Biochemist: A tyrosine on a strand, accompanied by a leucine and a phenylalanine, marks this site on a JAB domain-containing protein from Hyphomicrobiales.

The target sequence is MTIALVFDVDRTRVRIESGPVALFEAHRQTRFYHREAGGQLFGNVGRTRWTVSHATGPDQRDRRSRFGFRPDRGREQQEIEAYHAHGFDYLGDWHTHPENVPKPSERDLLSIDEIVRRSTHHLPGFLLCIVGRLDFPSGIWLSFHDQDGQVVRGRPLTS

The starting minibinder is NARIVLKQIFVPLDDDKDGKKFLKVRALIIVPDDADSDEPPEVTVKKLDDGVRVTVNDASVFIPKGADSAELTLSDGTRASISVSKERDD

This is the structural model for those sequences.
Amino acid sequence: MTIALVFDVDRTRVRIESGPVALFEAHRQTRFYHREAGGQLFGNVGRTRWTVSHATGPDQRDRRSRFGFRPDRGREQQEIEAYHAHGFDYLGDWHTHPENVPKPSERDLLSIDEIVRRSTHHLPGFLLCIVGRLDFPSGIWLSFHDQDGQVVRGRPLTS
Amino acid sequence: NARIVLKQIFVPLDDDKDGKKFLKVRALIIVPDDADSDEPPEVTVKKLDDGVRVTVNDASVFIPKGADSAELTLSDGTRASISVSKERDD
Repeated sequence: MTIALVFDVDRTRVRIESGPVALFEAHRQTRFYHREAGGQLFGNVGRTRWTVSHATGPDQRDRRSRFGFRPDRGREQQEIEAYHAHGFDYLGDWHTHPENVPKPSERDLLSIDEIVRRSTHHLPGFLLCIVGRLDFPSGIWLSFHDQDGQVVRGRPLTS
Repeated sequence: NARIVLKQIFVPLDDDKDGKKFLKVRALIIVPDDADSDEPPEVTVKKLDDGVRVTVNDASVFIPKGADSAELTLSDGTRASISVSKERDD
């Protein structure tokens, strides 16, 4: 049974709906030979609540290895345009790690920071979600990255 | 690769003490790689009696009441997709 996950991120709630959670669970790197998977997060931003209602990926055009995930930029842009037309905004990225309890690498931090600097000036920032091998919430990382380079770790609220 | 910029602007609909209804203007702006600006696109919204006027840099479009979207193309190839919705604060 797949349920939504809820995090406190400073004074904002972030809810990841069951659809995206199921996608994350389906792509956990539970076997030695599994490749990293990843994609984009979409949904809606309220004043005190972010809702991740959709997640995309992986796509056959992505470059994937056991320790790396490089999305196809063309499909990423197409997804952002398509979801925007349906009332959903890009909210950030997700990908998997082959470790039990995930945390972002230095490369992950640089990548999301670049997206934040280049992509938005009215949204306060974007989400980074990393999926490890353990059951949630232990096996999921959520952080929020703002335009000043500040990082706020999300704290899971479900027991 | 093109640069994607996301803007949201909240425009109050009831200026009295209620303050719970607003227009949410969402703009997806695609700036081509060869644009000669590192500045973020400027997006402004002017509420009019019969709709809203949304301006992106030097180009603008009018969205009448009842319509919910519009598109702009700037001279440098920048494209803006704009949506407008009525929303209520929780």

Structural biologist: The structures here are models, so every effect on binding is a prediction rather than a measurement.

Biochemist: What does the binder mutation K7G do to binding?

Structural biologist: It strengthens predicted binding and becomes the working design. Lys7 rests against target His121 and His122, whereas glycine only grazes the target. Binder Leu6 gains a backbone hydrogen bond to His121, so glycine may help the backbones pair.

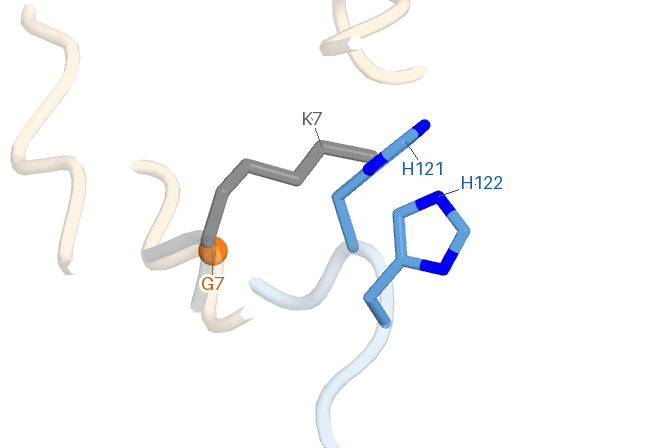
K7G beside target His121 and His122, with the old side chain gray, the new orange and target residues blue. Dashes in these pictures mark polar contacts in a single prediction; only those that persist from model to model count as bonds in the text.

Biochemist: Is the Q8V/F22Y variant worse at binding than the working design?

Structural biologist: No, it is predicted to be better, and both mutations stay. Val8 keeps glutamine's contact with target Leu123 but gives up Val45 and hydrogen bonds to Asp89 and His121. Either ring at binder position 22 lies against target Arg47. This trial cannot separate the two changes.

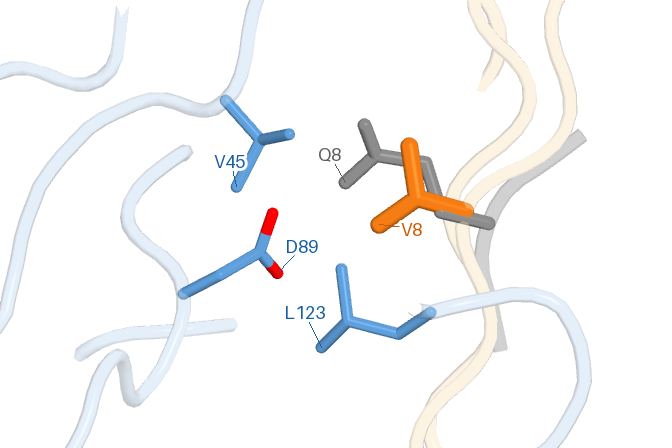
Q8V with target Val45, Asp89 and Leu123.

Biochemist: Does V8L give better affinity than the working design has?

Structural biologist: No, computed affinity is about equal, so valine stays. Leucine also reaches target Val45 and restores the backbone bond to His121, with no evident benefit.

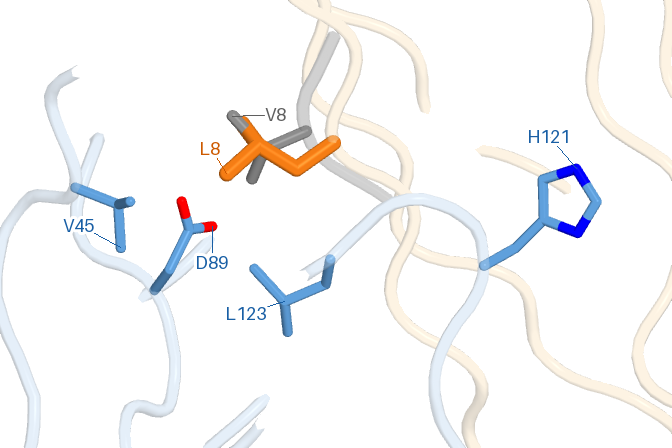
V8L with target Val45, Asp89, His121 and Leu123.

Biochemist: What does D90E do to binding?

Structural biologist: Nothing notable; modelled binding holds steady, and Asp90 stays. Glutamate loses the salt bridge to target Arg49, suggesting that this pairing at the binder's tail contributes little.

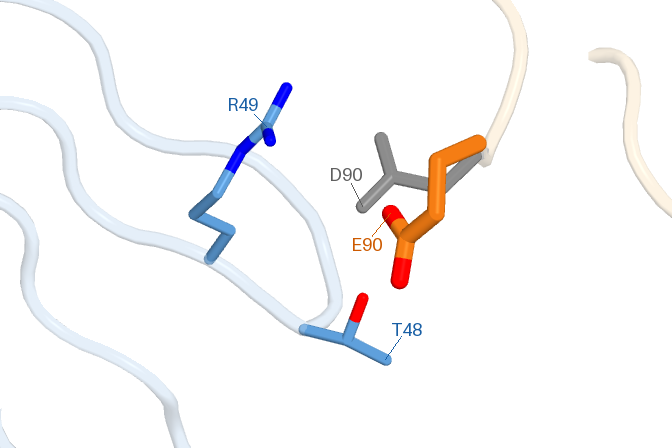
D90E with target Thr48 and Arg49.

Biochemist: Does L6R/F10D bind less well than the working design?

Structural biologist: Yes, it is predicted to be far worse and is dropped. Arg6 still lies against target Tyr90 and Phe126, but lacks leucine's backbone bonds to Ser119 and His121. Binder Phe10 covers target Val45, Gly46 and Arg47, while aspartate only skims Arg47. Both mutations put charge where a nonpolar group sits, so either could be costly.

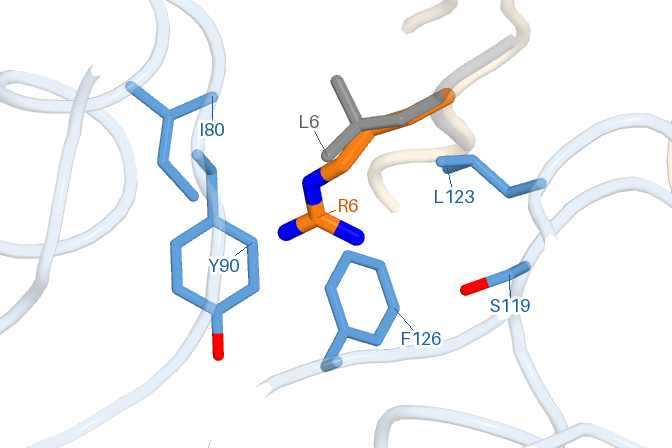
L6R with target Ile80, Tyr90, Ser119, Leu123 and Phe126.

Biochemist: Does L6M/V8I improve affinity?

Structural biologist: No, expected affinity is about the same, and neither is kept. Met6 preserves leucine's aromatic contacts and both backbone bonds, as suits a flexible, nonpolar substitute. Ile8 touches target Val45 and Asp89 as well as Leu123.

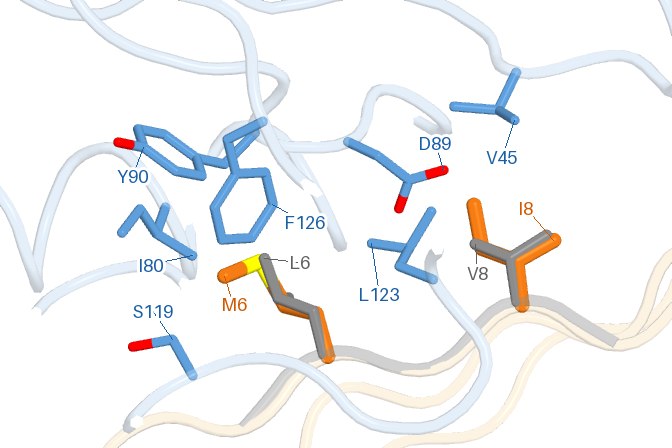
L6M/V8I with target Val45, Ile80, Asp89, Tyr90, Ser119, Leu123 and Phe126.

Biochemist: How does Y22F affect binding?

Structural biologist: Predicted binding holds steady, and tyrosine stays. Both rings meet target Arg47, so the hydroxyl seems dispensable. Because this trial undoes F22Y, it points to Q8V as the source of that pair's gain.

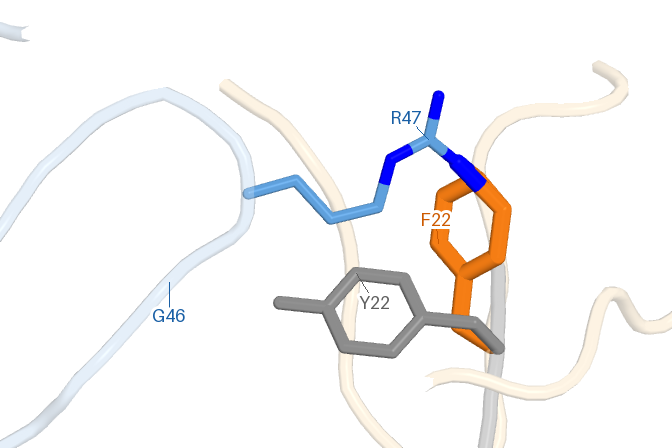
Y22F with target Gly46 and Arg47.

Biochemist: Is V8A a weaker binder than the working design?

Structural biologist: Yes, it is modelled as weaker, so valine remains. Alanine still touches target Leu123, but probably buries less of that nonpolar surface.

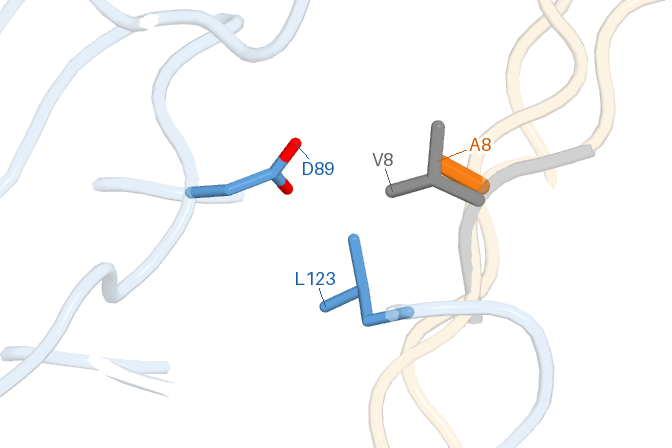
V8A with target Asp89 and Leu123.

Biochemist: Does L6W/E42Q raise affinity?

Structural biologist: No, predicted affinity is poorer, and the pair is discarded. Trp6 spreads over more target residues and hydrogen bonds to the Tyr90 backbone, yet loses the backbone bonds to Ser119 and His121. Binder Ile4 and Val8 also lose contacts, so bulk may displace the strand. Binder residue 42 only brushes target His121 in either form, though its effect is not isolated.

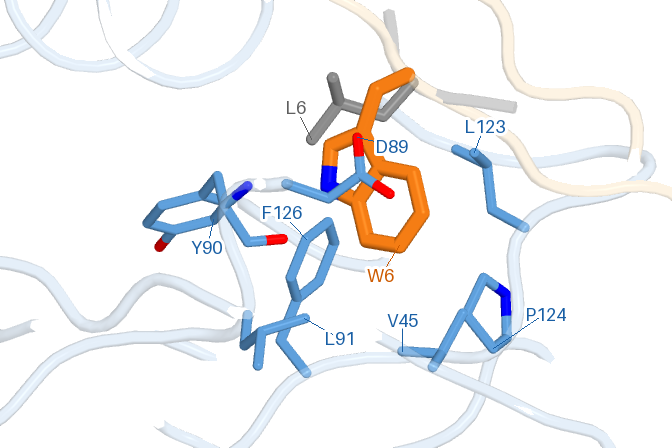
L6W with target Val45, Asp89, Tyr90, Leu91, Leu123, Pro124 and Phe126.

Biochemist: What happens to binding with Y22Q?

Structural biologist: Nothing notable in the prediction, so Tyr22 stays. Glutamine replaces ring packing against target Arg47 with a hydrogen bond, while binder Gly19 loses its own bond to that arginine. These changes may offset one another.

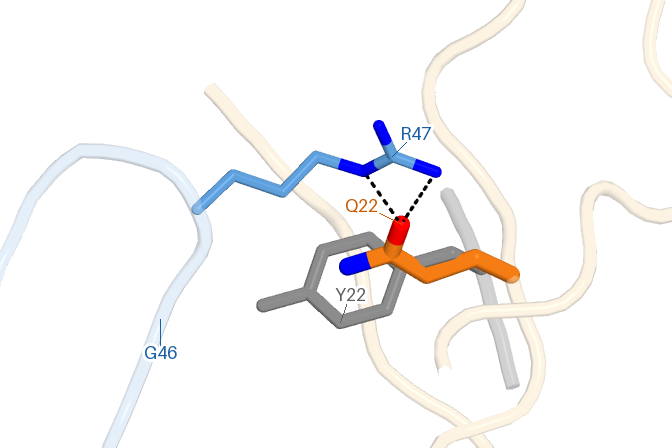
Y22Q with target Gly46 and Arg47.

Biochemist: Is I4A worse at binding than the working design?

Structural biologist: No, it is computed to be equivalent, and is not adopted. Alanine loses isoleucine's contacts with Gln77 and Ile80 on a target helix but keeps the backbone bond to Ser119. That isoleucine packing appears dispensable.

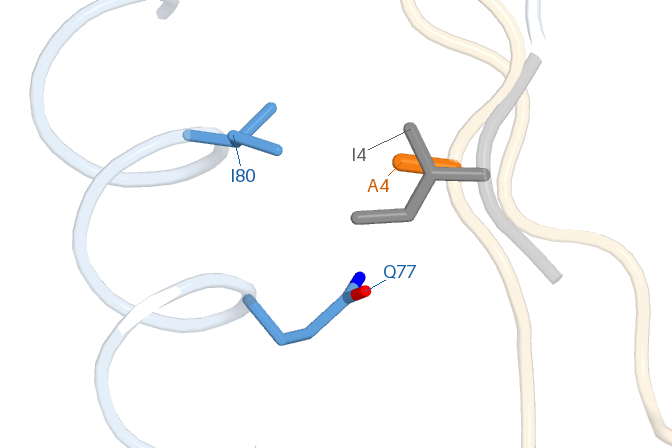
I4A with target Gln77 and Ile80.

Biochemist: Does I4L/A27S give better affinity?

Structural biologist: Yes, predicted affinity is better, and this becomes the working design. Leu4 keeps isoleucine's contacts. Ala27 hardly reaches target His84, whereas serine's hydroxyl forms a hydrogen bond with target His121. That bond is a plausible contributor, but leucine could also fit better.

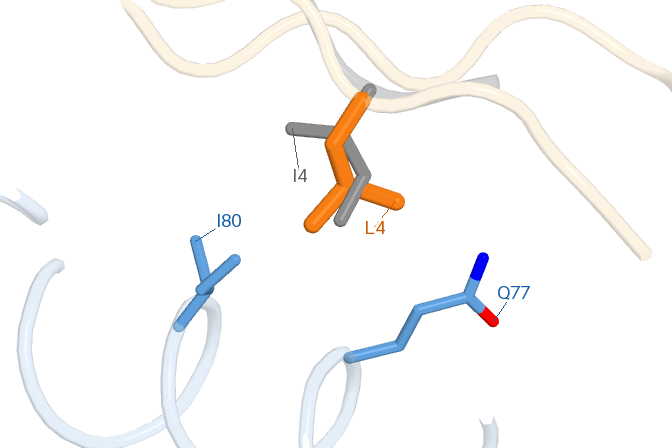
I4L with target Gln77 and Ile80.

Biochemist: What does R26H/S27L do to binding?

Structural biologist: It weakens modelled binding, so neither is kept. Binder Arg26 forms a salt bridge with target Asp89 and hydrogen bonds to the backbones of His84 and Phe88. The shorter histidine still touches His84 and hydrogen bonds to Asp89, but loses the bridge and both backbone bonds. Leu27 cannot make serine's bond to target His121. Either loss could matter.

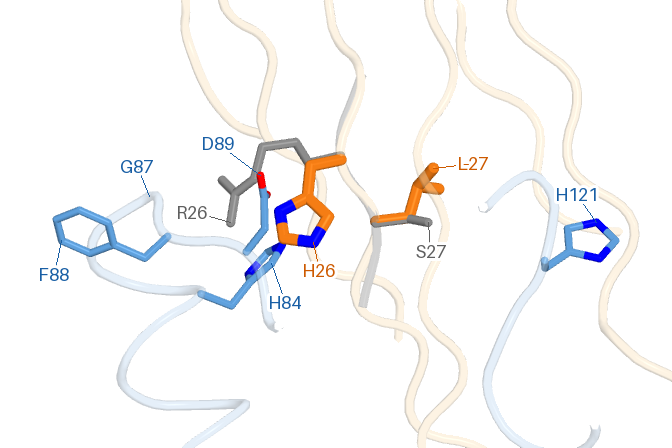
R26H/S27L with target His84, Gly87, Phe88, Asp89 and His121.

Biochemist: Is A35S/I63V a poorer binder than the working design?

Structural biologist: No, it is predicted to be equivalent, and the working design stands. Neither position makes lasting contact with the target, before or after mutation.

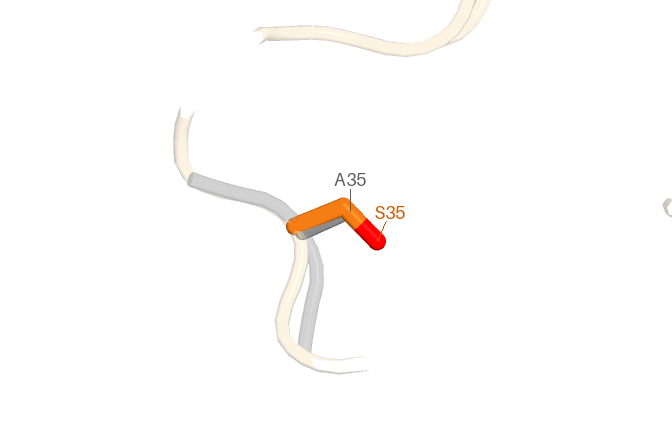
A35S, with no target residue near enough to draw.

Biochemist: Does V8I/V43R improve affinity?

Structural biologist: No, computed affinity is poorer, and both are dropped. Ile8 adds contact with target Val45 and a backbone bond to His122. Arg43 trades valine's packing against target His121 for a backbone hydrogen bond to His122. Since Ile8 is tolerated alongside Met6, arginine is the likelier cause, though this trial does not isolate it.

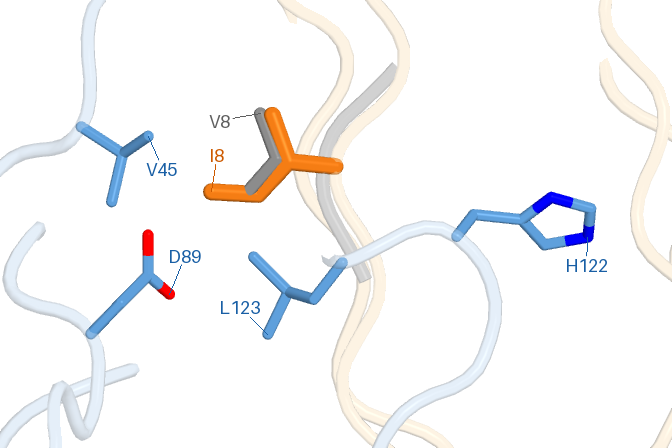
V8I with target Val45, Asp89, His122 and Leu123.

Biochemist: How does S27K affect binding?

Structural biologist: It weakens predicted binding, so serine stays. Lysine lies against target His121 and His122, hydrogen bonding to His122 instead of His121. Meanwhile binder Arg3 loses its bond to target Arg118, and binder Val5 its contact with target Ser119. The long side chain may disturb how the first strand sits.

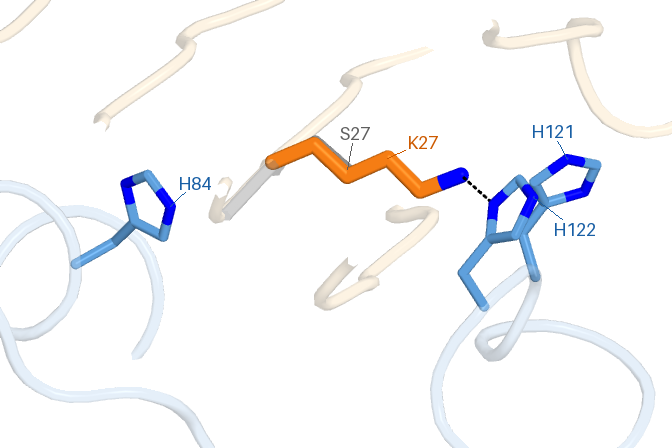
S27K with target His84, His121 and His122.

Biochemist: Which design is best overall?

Structural biologist: The one carrying I4L/K7G/Q8V/F22Y/A27S. It is predicted to bind far better than the start, with a confidently modelled interface.

Its sequence is NARLVLGVIFVPLDDDKDGKKYLKVRSLIIVPDDADSDEPPEVTVKKLDDGVRVTVNDASVFIPKGADSAELTLSDGTRASISVSKERDD

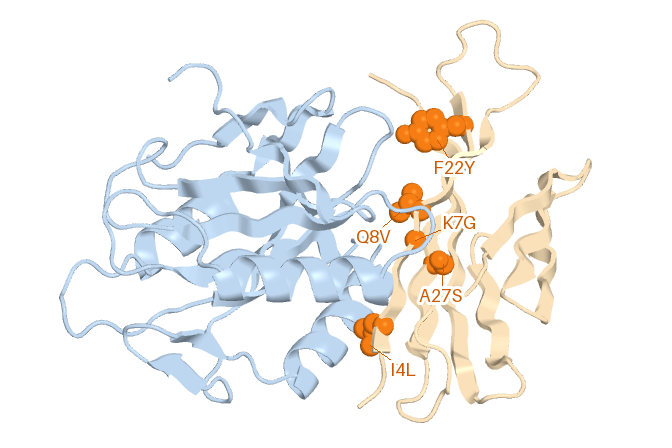
The final complex, with the target pale blue, the binder pale orange and side chains that differ from the start as orange spheres.

Biochemist: What does this target want from a binder?

Structural biologist: The predictions favor a binder strand whose backbone pairs with target Ser119 and His121, with glycine rather than lysine at position 7. Position 6 suits leucine, and apparently methionine, against target Tyr90 and Phe126. Position 8 suits a medium nonpolar side chain against target Leu123: valine is enough, while alanine falls short.

Around that core, the favored design sets Leu4 against a target helix, Phe10 over the target's Val45 loop, Arg26 beside target Asp89, and Ser27 and Val43 at target His121. Evidence for these comes mostly from paired mutations. Binder positions 22 and 90 are more forgiving.

The predictions argue against lysine at 27 and, less cleanly, against charge at 6, 10 or 43, tryptophan at 6, and histidine at 26 with leucine at 27. Extra contacts alone do not ensure better predicted binding, especially when backbone pairing is lost.